The binder covers two neighbouring patches on a DUF1820 family protein from Marinicella: a helix with the loop leading into it, and a lysine-rich stretch running through a strand. The binder is an antibody Fv. Every contact and outcome described here reflects how a structure prediction model sees the interface, and none comes from a laboratory measurement.

Target sequence: MKTKSLYRINYITNADVYELYAQSVSSQDMLGFITLSDLLFEVNTQVVIDPVEERLKTEFEGVKTLHIPLHNVLKIEEVEQKQSCKIKALKAHNNITTLSPQPGTKP

Starting design: VH: EVQLVQSGAEVKKPGESLKISCKASGYTFTDYLIGWVRQMPGKGLEWMGIIDPKTSTIRYSPSFQGQVTISADKSISTAYLQWSSLKASDTAMYYCARSDLKEPAFDYWGQGTLVTVSS VL: DIQMTQSPSSLSASVGDRVTITCQASQDIIDYLNWYQQKPGKAPKLLIYDADSLQTGVPSRFSGSGSGTDFTLTISSLQPEDIATYYCQQSDGSPPWTFGQGTKVEIK

Predicted structure:
């Protein structure tokens, strides 16, 4: 049985919440960041393609690794199965608590 | 203002082809999805399918896969629903509606196109 | 496919009554549920999205609640212009984004 993990990550970018899937998640590559590798988008050679996932696949085309500021990460889940990636606008009253304040990046 | 204006009512015979249209205005056509919804006489709403005009990605309900064709022409901000061979059971009201990619709800609807198929 | 079941299929109530319509999903859809109003002879109109978010221009007597599989649309004080059929719709994940069968609301 293969032991490779599958992670579902929710994070804030440009007032949206992205839900992506990755096979590797690390906090050790860049201080104050979570690093995702092996981003997974539905590879569908025969059948129905999700419009949201198709746009996300295009957006992340050519991305080897994704570094997300820790304060933008909402949650990281280890899951058994991939579902469709999602984009959702933040609700006005949905107070998404970011992680603790962290050192700003230099200009 | 956002508007979806559909083509007029159709009276057809079984076996005829038909293409109905939904012209969008008041927003950037390629920023939103367009969905099609069937309502048979006296019945509820049925989700038929959607198209993403930007990528030309189409998704059909299993009940409608192979029964209709959804398309769009982004140069004129228009979506289409078409049949190659109409059946009497295709008699219904057909709505187009706009869906936000990020919040997939139909926030604007066309006025509907009544299609009547009878011998 | 996710199936959506509404209750009741129809109801009759008096002006001023509190009206409650329920919608049950065949699987967990978190809060990805929309409510529509359709008056006779008209196109549907979005009332509520994401279970509890009121669409712009919709009267505040309409509210939505619920998460997971069980959702409720409430009209706090029924008005004559609220005569319509109400539909829920799930929009969780990949399409199809299926509708409930509808609830017809009439005035006594």
């Amino acid at each position: 049985m293969k032991t490779k993990s599958l992670y579902r990550i929710n994070y804030i970018t440009n007032a949206d919440v992205y839900e992506l899937y990755a096979q590797s998640v690390s906090s050790q590559d860049m201080l104050g960041f979570i690093t995702l590798s092996d981003l997974l988008f539905e590879v569908n050679t025969q059948v129905v393609i999700d419009p949201v996932e198709e746009r996300l696949k295009t957006e992340f085309e050519g991305v080897k690794t994704l570094h997300i500021p820790l304060h933008n990460v909402l949650k990281i889940e280890e899951v058994e199965q991939k579902q469709s990636c999602k984009i959702k606008a933040l609700k006005a009253h949905n107070n998404i608590t970011t992680l603790s304040p962290q050192p700003g990046t230099k200009p | 203002e956002v508007q979806l204006v559909q083509s007029g009512a159709e009276v057809k015979k079984p076996g005829e082809s038909l293409k109905i249209s939904c012209k969008a205005s008041g927003y950037t056509f390629t920023d939103y999805l367009i969905g099609w919804v069937r309502q048979m006489p006296g019945k509820g709403l049925e989700w038929m399918g959607i198209i993403d005009p930007k990528t030309s990605t189409i998704r059909y309900s299993p009940s409608f896969q192979g029964q209709v064709t959804i398309s769009a022409d982004k140069s004129i901000s228009t979506a289409y629903l078409q049949w190659s061979s109409l059946k009497a059971s295709d008699t219904a009201m057909y709505y187009c509606a706009r869906s936000d990619l990020k919040e997939p709800a139909f926030d604007y609807w066309g006025q509907g196109t009544l299609v009547t198929v009878s011998s | 496919d996710i199936q959506m079941t509404q209750s009741p299929s129809s109801l009759s109530a008096s002006v001023g009554d509190r009206v409650t319509i329920t919608c049950q999903a065949s699987q967990d859809i978190i809060d990805y549920l929309n409510w529509y109003q359709q008056k006779p002879g008209k196109a549907p109109k979005l009332l509520i999205y994401d279970a509890d978010s009121l669409q712009t221009g919709v009267p505040s007597r309409f509210s939505g609640s619920g998460s997971g599989t069980d959702f409720t649309l409430t009209i706090s004080s029924l008005q004559p212009e609220d005569i319509a059929t109400y539909y829920c719709q799930q929009s969780d994940g990949s399409p199809p984004w299926t509708f409930g069968q509808g609830t017809k609301v009439e005035i006594k």

Heavy- and light-chain residues carry the prefixes H: and L:, target residues carry none, and numbering is sequential along each chain. In the starting design, the first running best, heavy-chain loops surround Pro51 and Arg55 of the helix, while light-chain aspartates pair with Lys86, Lys88 and Lys91.

The first mutant changes H:leucine 33 to asparagine and is predicted to bind more weakly. The leucine rests against Pro51, whereas the mutant cannot be placed reliably. A small polar amide is probably a poor partner for the nonpolar proline ring.

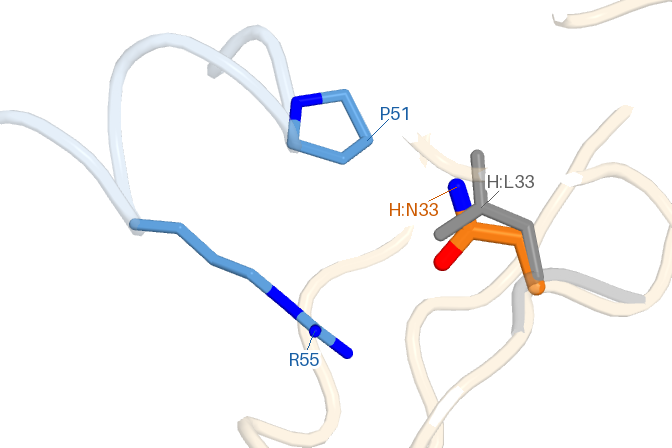
H:leucine 33 to asparagine, overlaid on the earlier pose near Pro51 and Arg55, with the old side chain gray, the new one orange and target residues blue. These views use one predicted model apiece and draw its polar contacts as dashes; the description keeps to bonds found in a majority of the models.

Changing H:leucine 33 to lysine also lowers predicted affinity. No dependable pose emerges, perhaps because covering Pro51 would now mean burying a charge.

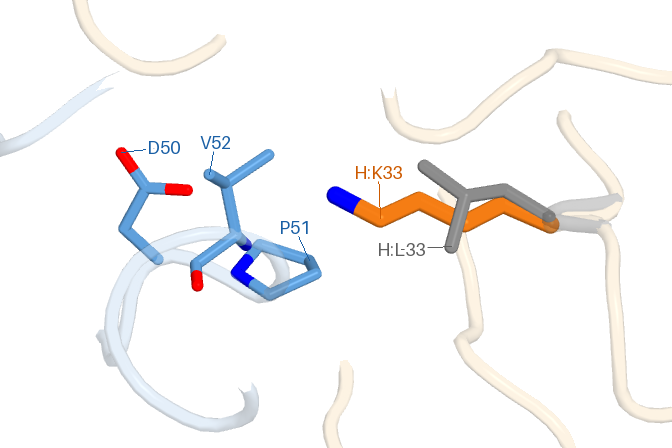
H:leucine 33 to lysine, overlaid on the earlier pose near Asp50, Pro51 and Val52.

With L:glycine 93 to aspartate, predicted affinity falls. The glycine only grazes Lys86, and although an acid might seem suited to that neighbour, the mutant's placement is uncertain. The cause is unclear.

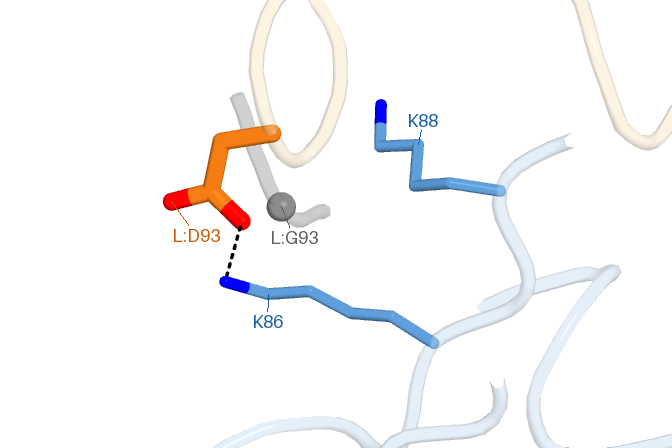
L:glycine 93 to aspartate, with Lys86 and Lys88.

The substitution of H:threonine 57 to valine raises predicted affinity greatly, and this mutant becomes the running best. Valine keeps threonine's contacts with Ile49 and Pro51 and adds one with Glu54. The two side chains have nearly the same shape, so the gain plausibly comes from replacing a hydroxyl with a methyl against a largely nonpolar surface.

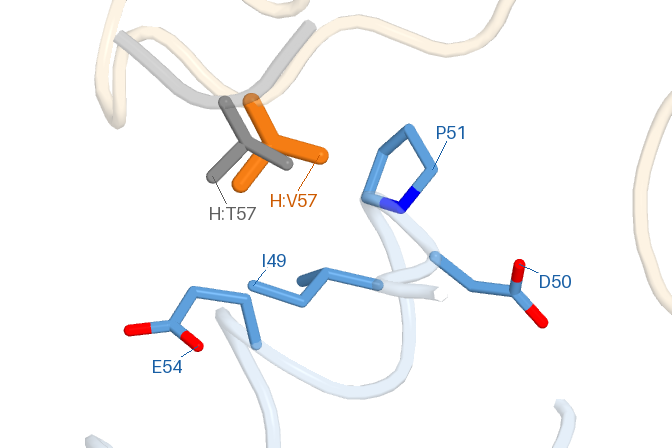
H:threonine 57 to valine, with Ile49, Asp50, Pro51 and Glu54.

A mutant combining H:leucine 101 to valine with L:serine 94 to tyrosine is predicted to bind far more weakly. The leucine lies against Pro51, Val52 and Arg55, and the serine hydrogen-bonds to Asp50 and Ser84. Valine may be too short or tyrosine too bulky, but the mutant has no trustworthy pose and the effects cannot be separated.

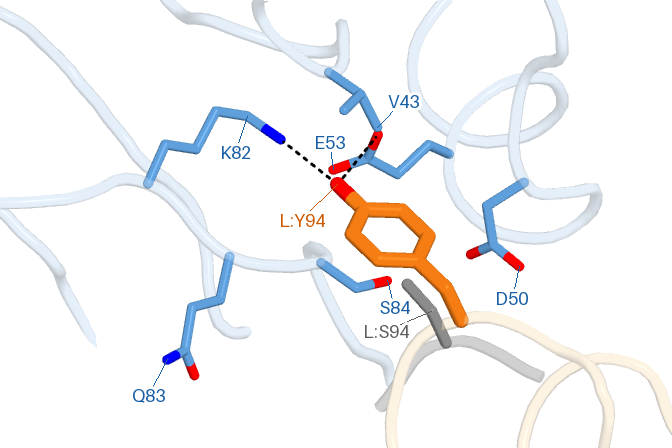
L:serine 94 to tyrosine, with target residues including Asp50, Gln83 and Ser84.

Pairing H:leucine 33 to phenylalanine with L:glycine 93 to aspartate lowers predicted affinity. The ring reaches Val52 as well as Pro51, while the aspartate only brushes Gln83 and Lys86. Nearby contacts rearrange, and H:Arg59 loses a salt bridge to Asp50. Since the aspartate is unfavorable alone, phenylalanine's own effect remains unknown.

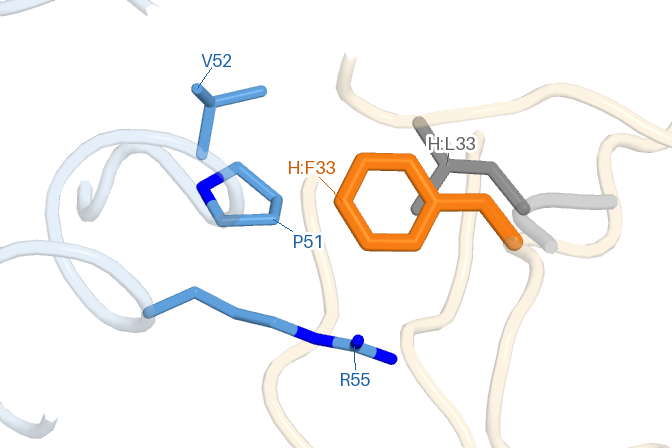
H:leucine 33 to phenylalanine, with Pro51, Val52 and Arg55.

The next mutant, H:threonine 55 to glutamine, is predicted to bind more weakly. Threonine touches Glu54; the longer glutamine instead lies along Arg55 and hydrogen-bonds to its backbone and to Thr58. Losses elsewhere may outweigh these bonds: H:Arg59 parts from Asp50, H:Leu101 from Pro51 and H:Glu103 from Ala89.

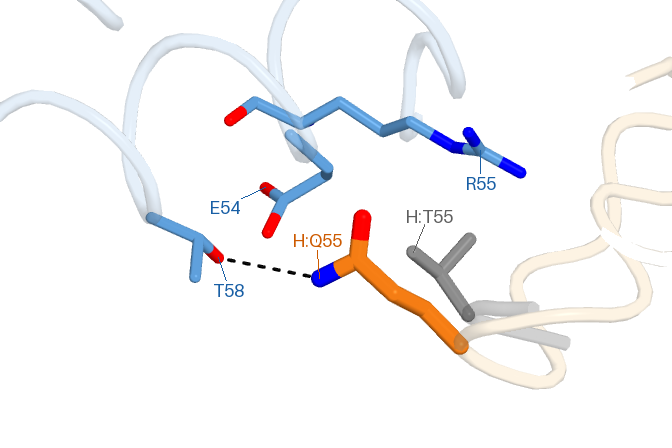
H:threonine 55 to glutamine, with Glu54, Arg55 and Thr58.

When H:leucine 101 to tyrosine accompanies H:glutamate 103 to tryptophan, predicted affinity falls. Tyrosine retains Val52 and Arg55 but not Pro51, and tryptophan adds Lys88 to the existing Ala89 contact. The binder shifts on the target, suggesting that the two large rings do not fit the earlier arrangement together.

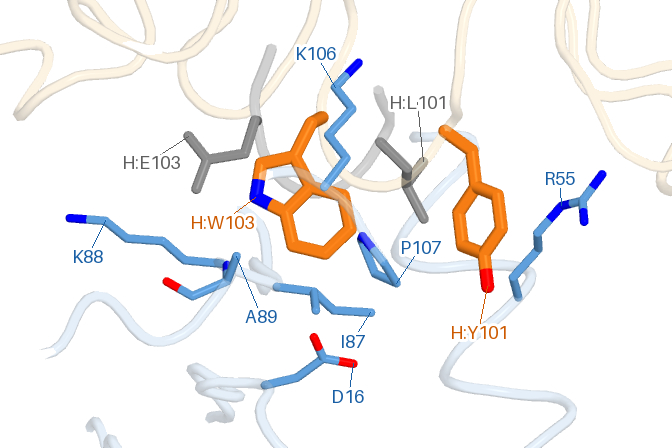
H:leucine 101 to tyrosine and H:glutamate 103 to tryptophan, with target residues including Arg55, Lys88 and Ala89.

With H:lysine 102 to aspartate and L:glycine 93 to asparagine, predicted affinity rises, and both enter the running best. H:Asp102 gives up lysine's salt bridge and sits near the like-charged Asp16, yet it stays against Ile87, Lys88 and Ala89 and gains a backbone-to-backbone hydrogen bond with Ala89. Where glycine hardly reached the target, L:Asn93 meets Val52 and Lys86 and bonds to the Ile87 backbone. These bonds to the strand may repay the lost salt bridges, including those from L:Asp31 to Lys88 and L:Asp92 to Lys86, though neither substitution can be credited alone.

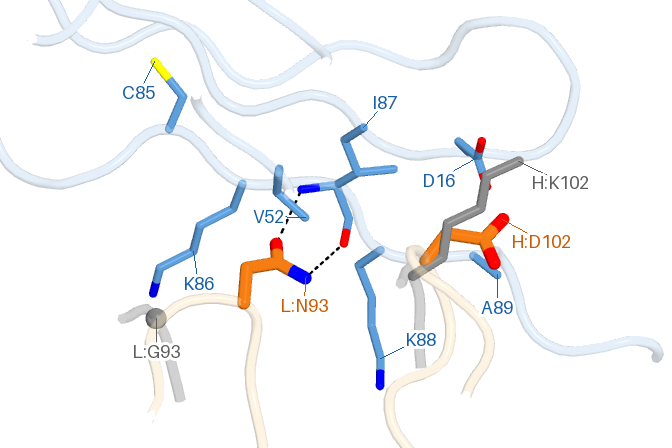
H:lysine 102 to aspartate and L:glycine 93 to asparagine, with Asp16, Val52 and Cys85 through Ala89.

Changing H:aspartate 31 to glutamate and L:aspartate 50 to serine leaves predicted affinity about level, so neither is kept. The longer glutamate turns a glancing contact with Arg55 into a salt bridge, while serine replaces a salt bridge to Lys88 with a hydrogen bond. L:Asp31 also pairs with Lys88, and H:Asp100 with Lys106. Gains and losses may simply cancel.

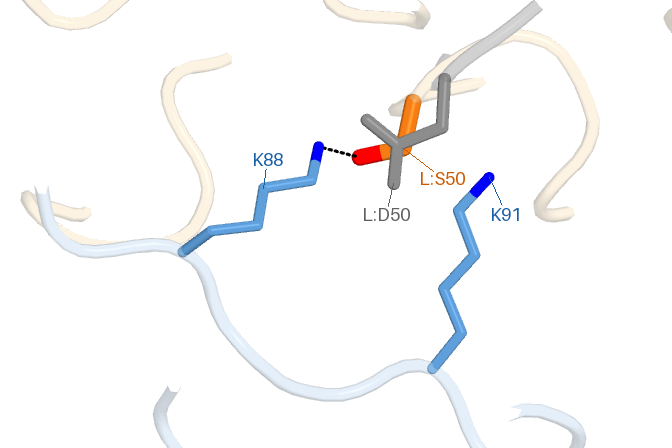
L:aspartate 50 to serine, with Lys88 and Lys91.

The mutant carrying H:aspartate 102 to tyrosine and H:glutamate 103 to phenylalanine is predicted to bind much more weakly. It replaces both the aspartate fitted against the strand and a glutamate now paired with Lys88, and no reliable pose results. Bulky, uncharged rings probably suit this basic stretch poorly.

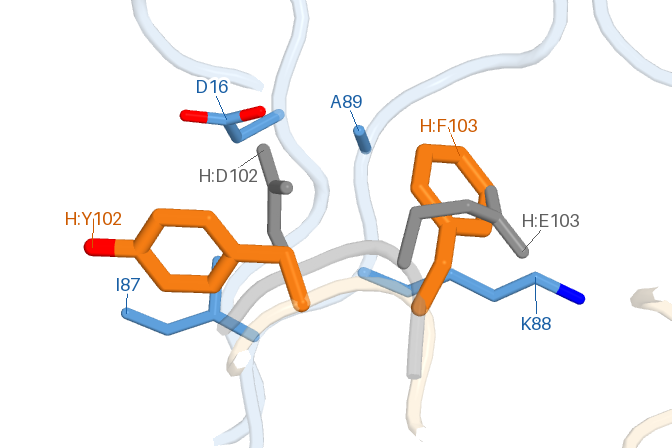
H:aspartate 102 to tyrosine and H:glutamate 103 to phenylalanine, with Asp16, Ile87, Lys88 and Ala89.

Combining H:threonine 55 to glutamine with L:proline 95 to alanine gives a mutant predicted to bind more tightly, which becomes the running best. Glutamine again trades Glu54 for hydrogen bonds to the Arg55 backbone and Thr58. Alanine gives up the proline's contact with Pro51, but nearby L:Asp92 regains Lys86 and L:Asn93 bonds to the target's Asp50. Glutamine alone was unfavorable earlier, so the difference may lie in a more flexible light-chain loop or in the substitutions adopted since.

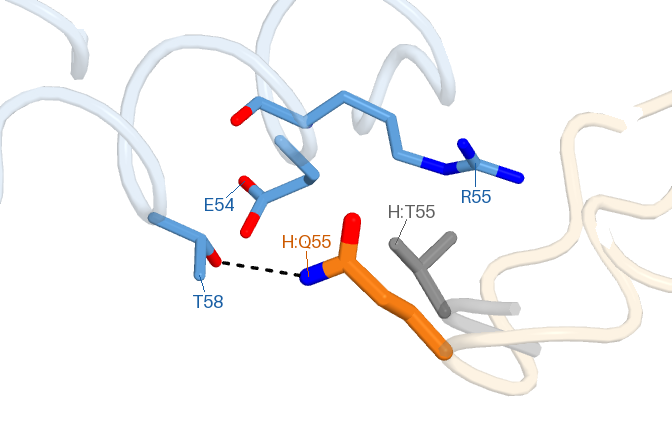
H:threonine 55 to glutamine, with Glu54, Arg55 and Thr58.

With H:aspartate 102 to leucine and L:aspartate 52 to tyrosine, predicted affinity falls steeply. Leucine holds only Ile87, losing the backbone bond to Ala89, and tyrosine forfeits a salt bridge to Lys91 without finding a lasting partner. The binder shifts and H:Leu33 leaves Pro51, which suggests that the grip on one patch helps position the other.

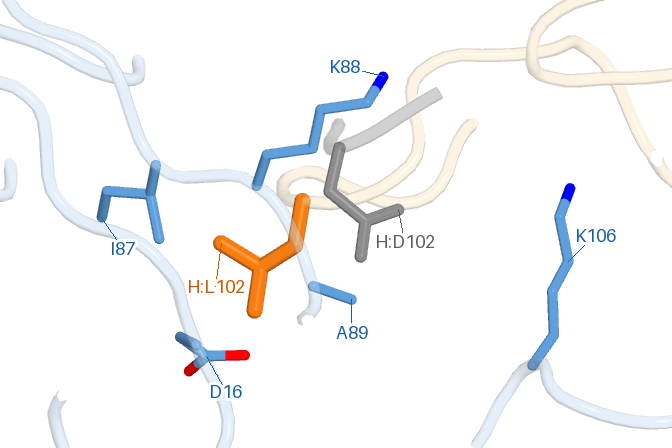
H:aspartate 102 to leucine, with Asp16, Ile87, Lys88, Ala89 and Lys106.

The single substitution of H:aspartate 52 to threonine sharply lowers predicted affinity. The aspartate lies against Arg55 in a salt bridge, and without it the model cannot settle on a pose. Neutral threonine cannot complement the arginine's charge, so this pair is probably an anchor.

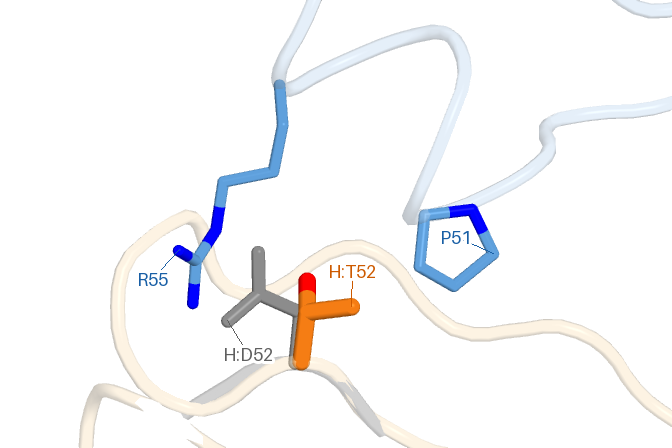
H:aspartate 52 to threonine, overlaid on the earlier pose near Pro51 and Arg55.

Changing H:lysine 54 to leucine makes little difference to predicted affinity, and the lysine stays. Leucine still touches Arg55 and removes a neighbouring positive charge, but H:Gln55 loses its bond to the Arg55 backbone, possibly offsetting any relief.

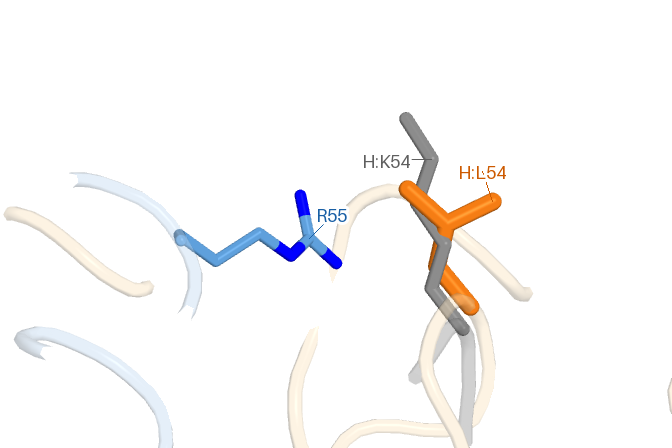
H:lysine 54 to leucine, with Arg55.

A mutant with H:aspartate 102 to lysine and L:asparagine 93 to proline is predicted to bind far more weakly. Lysine restores the salt bridge to Asp16 but loses the backbone bond to Ala89. Proline only skims Asp50, whereas asparagine hydrogen-bonds to Asp50, Ser84, Cys85 and Lys86. Losing that network is a plausible cost, although the paired substitutions leave the blame unresolved.

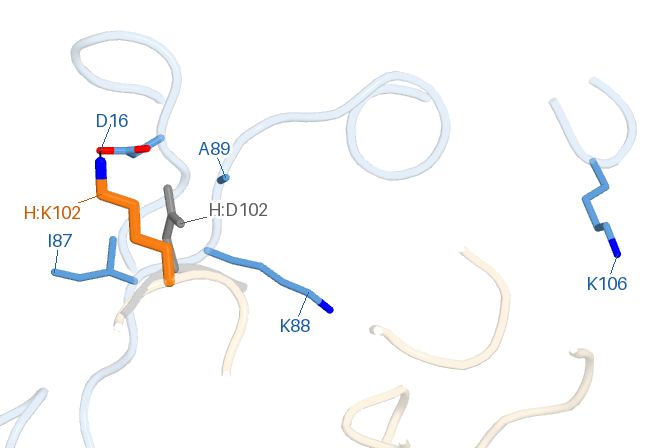
H:aspartate 102 to lysine, with Asp16, Ile87, Lys88, Ala89 and Lys106.

The best design overall carries H:Gln55, H:Val57, H:Asp102, L:Asn93 and L:Ala95. It is predicted to bind far more tightly than the starting design, and its interface is modelled with confidence.

Final design: VH: EVQLVQSGAEVKKPGESLKISCKASGYTFTDYLIGWVRQMPGKGLEWMGIIDPKQSVIRYSPSFQGQVTISADKSISTAYLQWSSLKASDTAMYYCARSDLDEPAFDYWGQGTLVTVSS VL: DIQMTQSPSSLSASVGDRVTITCQASQDIIDYLNWYQQKPGKAPKLLIYDADSLQTGVPSRFSGSGSGTDFTLTISSLQPEDIATYYCQQSDNSAPWTFGQGTKVEIK

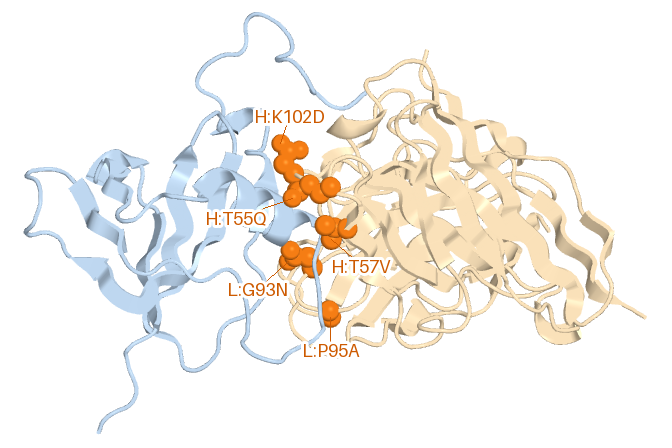
The whole final complex, with the target pale blue, the binder pale orange and the side chains that differ from the start as orange spheres.

On the helix, the predictions favor moderately sized nonpolar side chains around Pro51 and Val52: H:Leu33, H:Leu101 and especially H:Val57, the only gain traced to a single substitution. They favor an acid at H:Asp52 to hold Arg55, while the value of H:Gln55 appears to depend on the rest of the design.

Along the strand and its adjoining loops, they favor the compact polar pair H:Asp102 and L:Asn93, which hydrogen-bond to the target's backbone, with light-chain aspartates facing Lys86, Lys88 and Lys91. They disfavor polar or charged replacements for H:Leu33, loss of the H:Asp52 charge, and aspartate at light-chain position 93. Proline at that position and aromatic rings at heavy-chain positions 101 to 103 also look unpromising, though that evidence comes only from paired substitutions.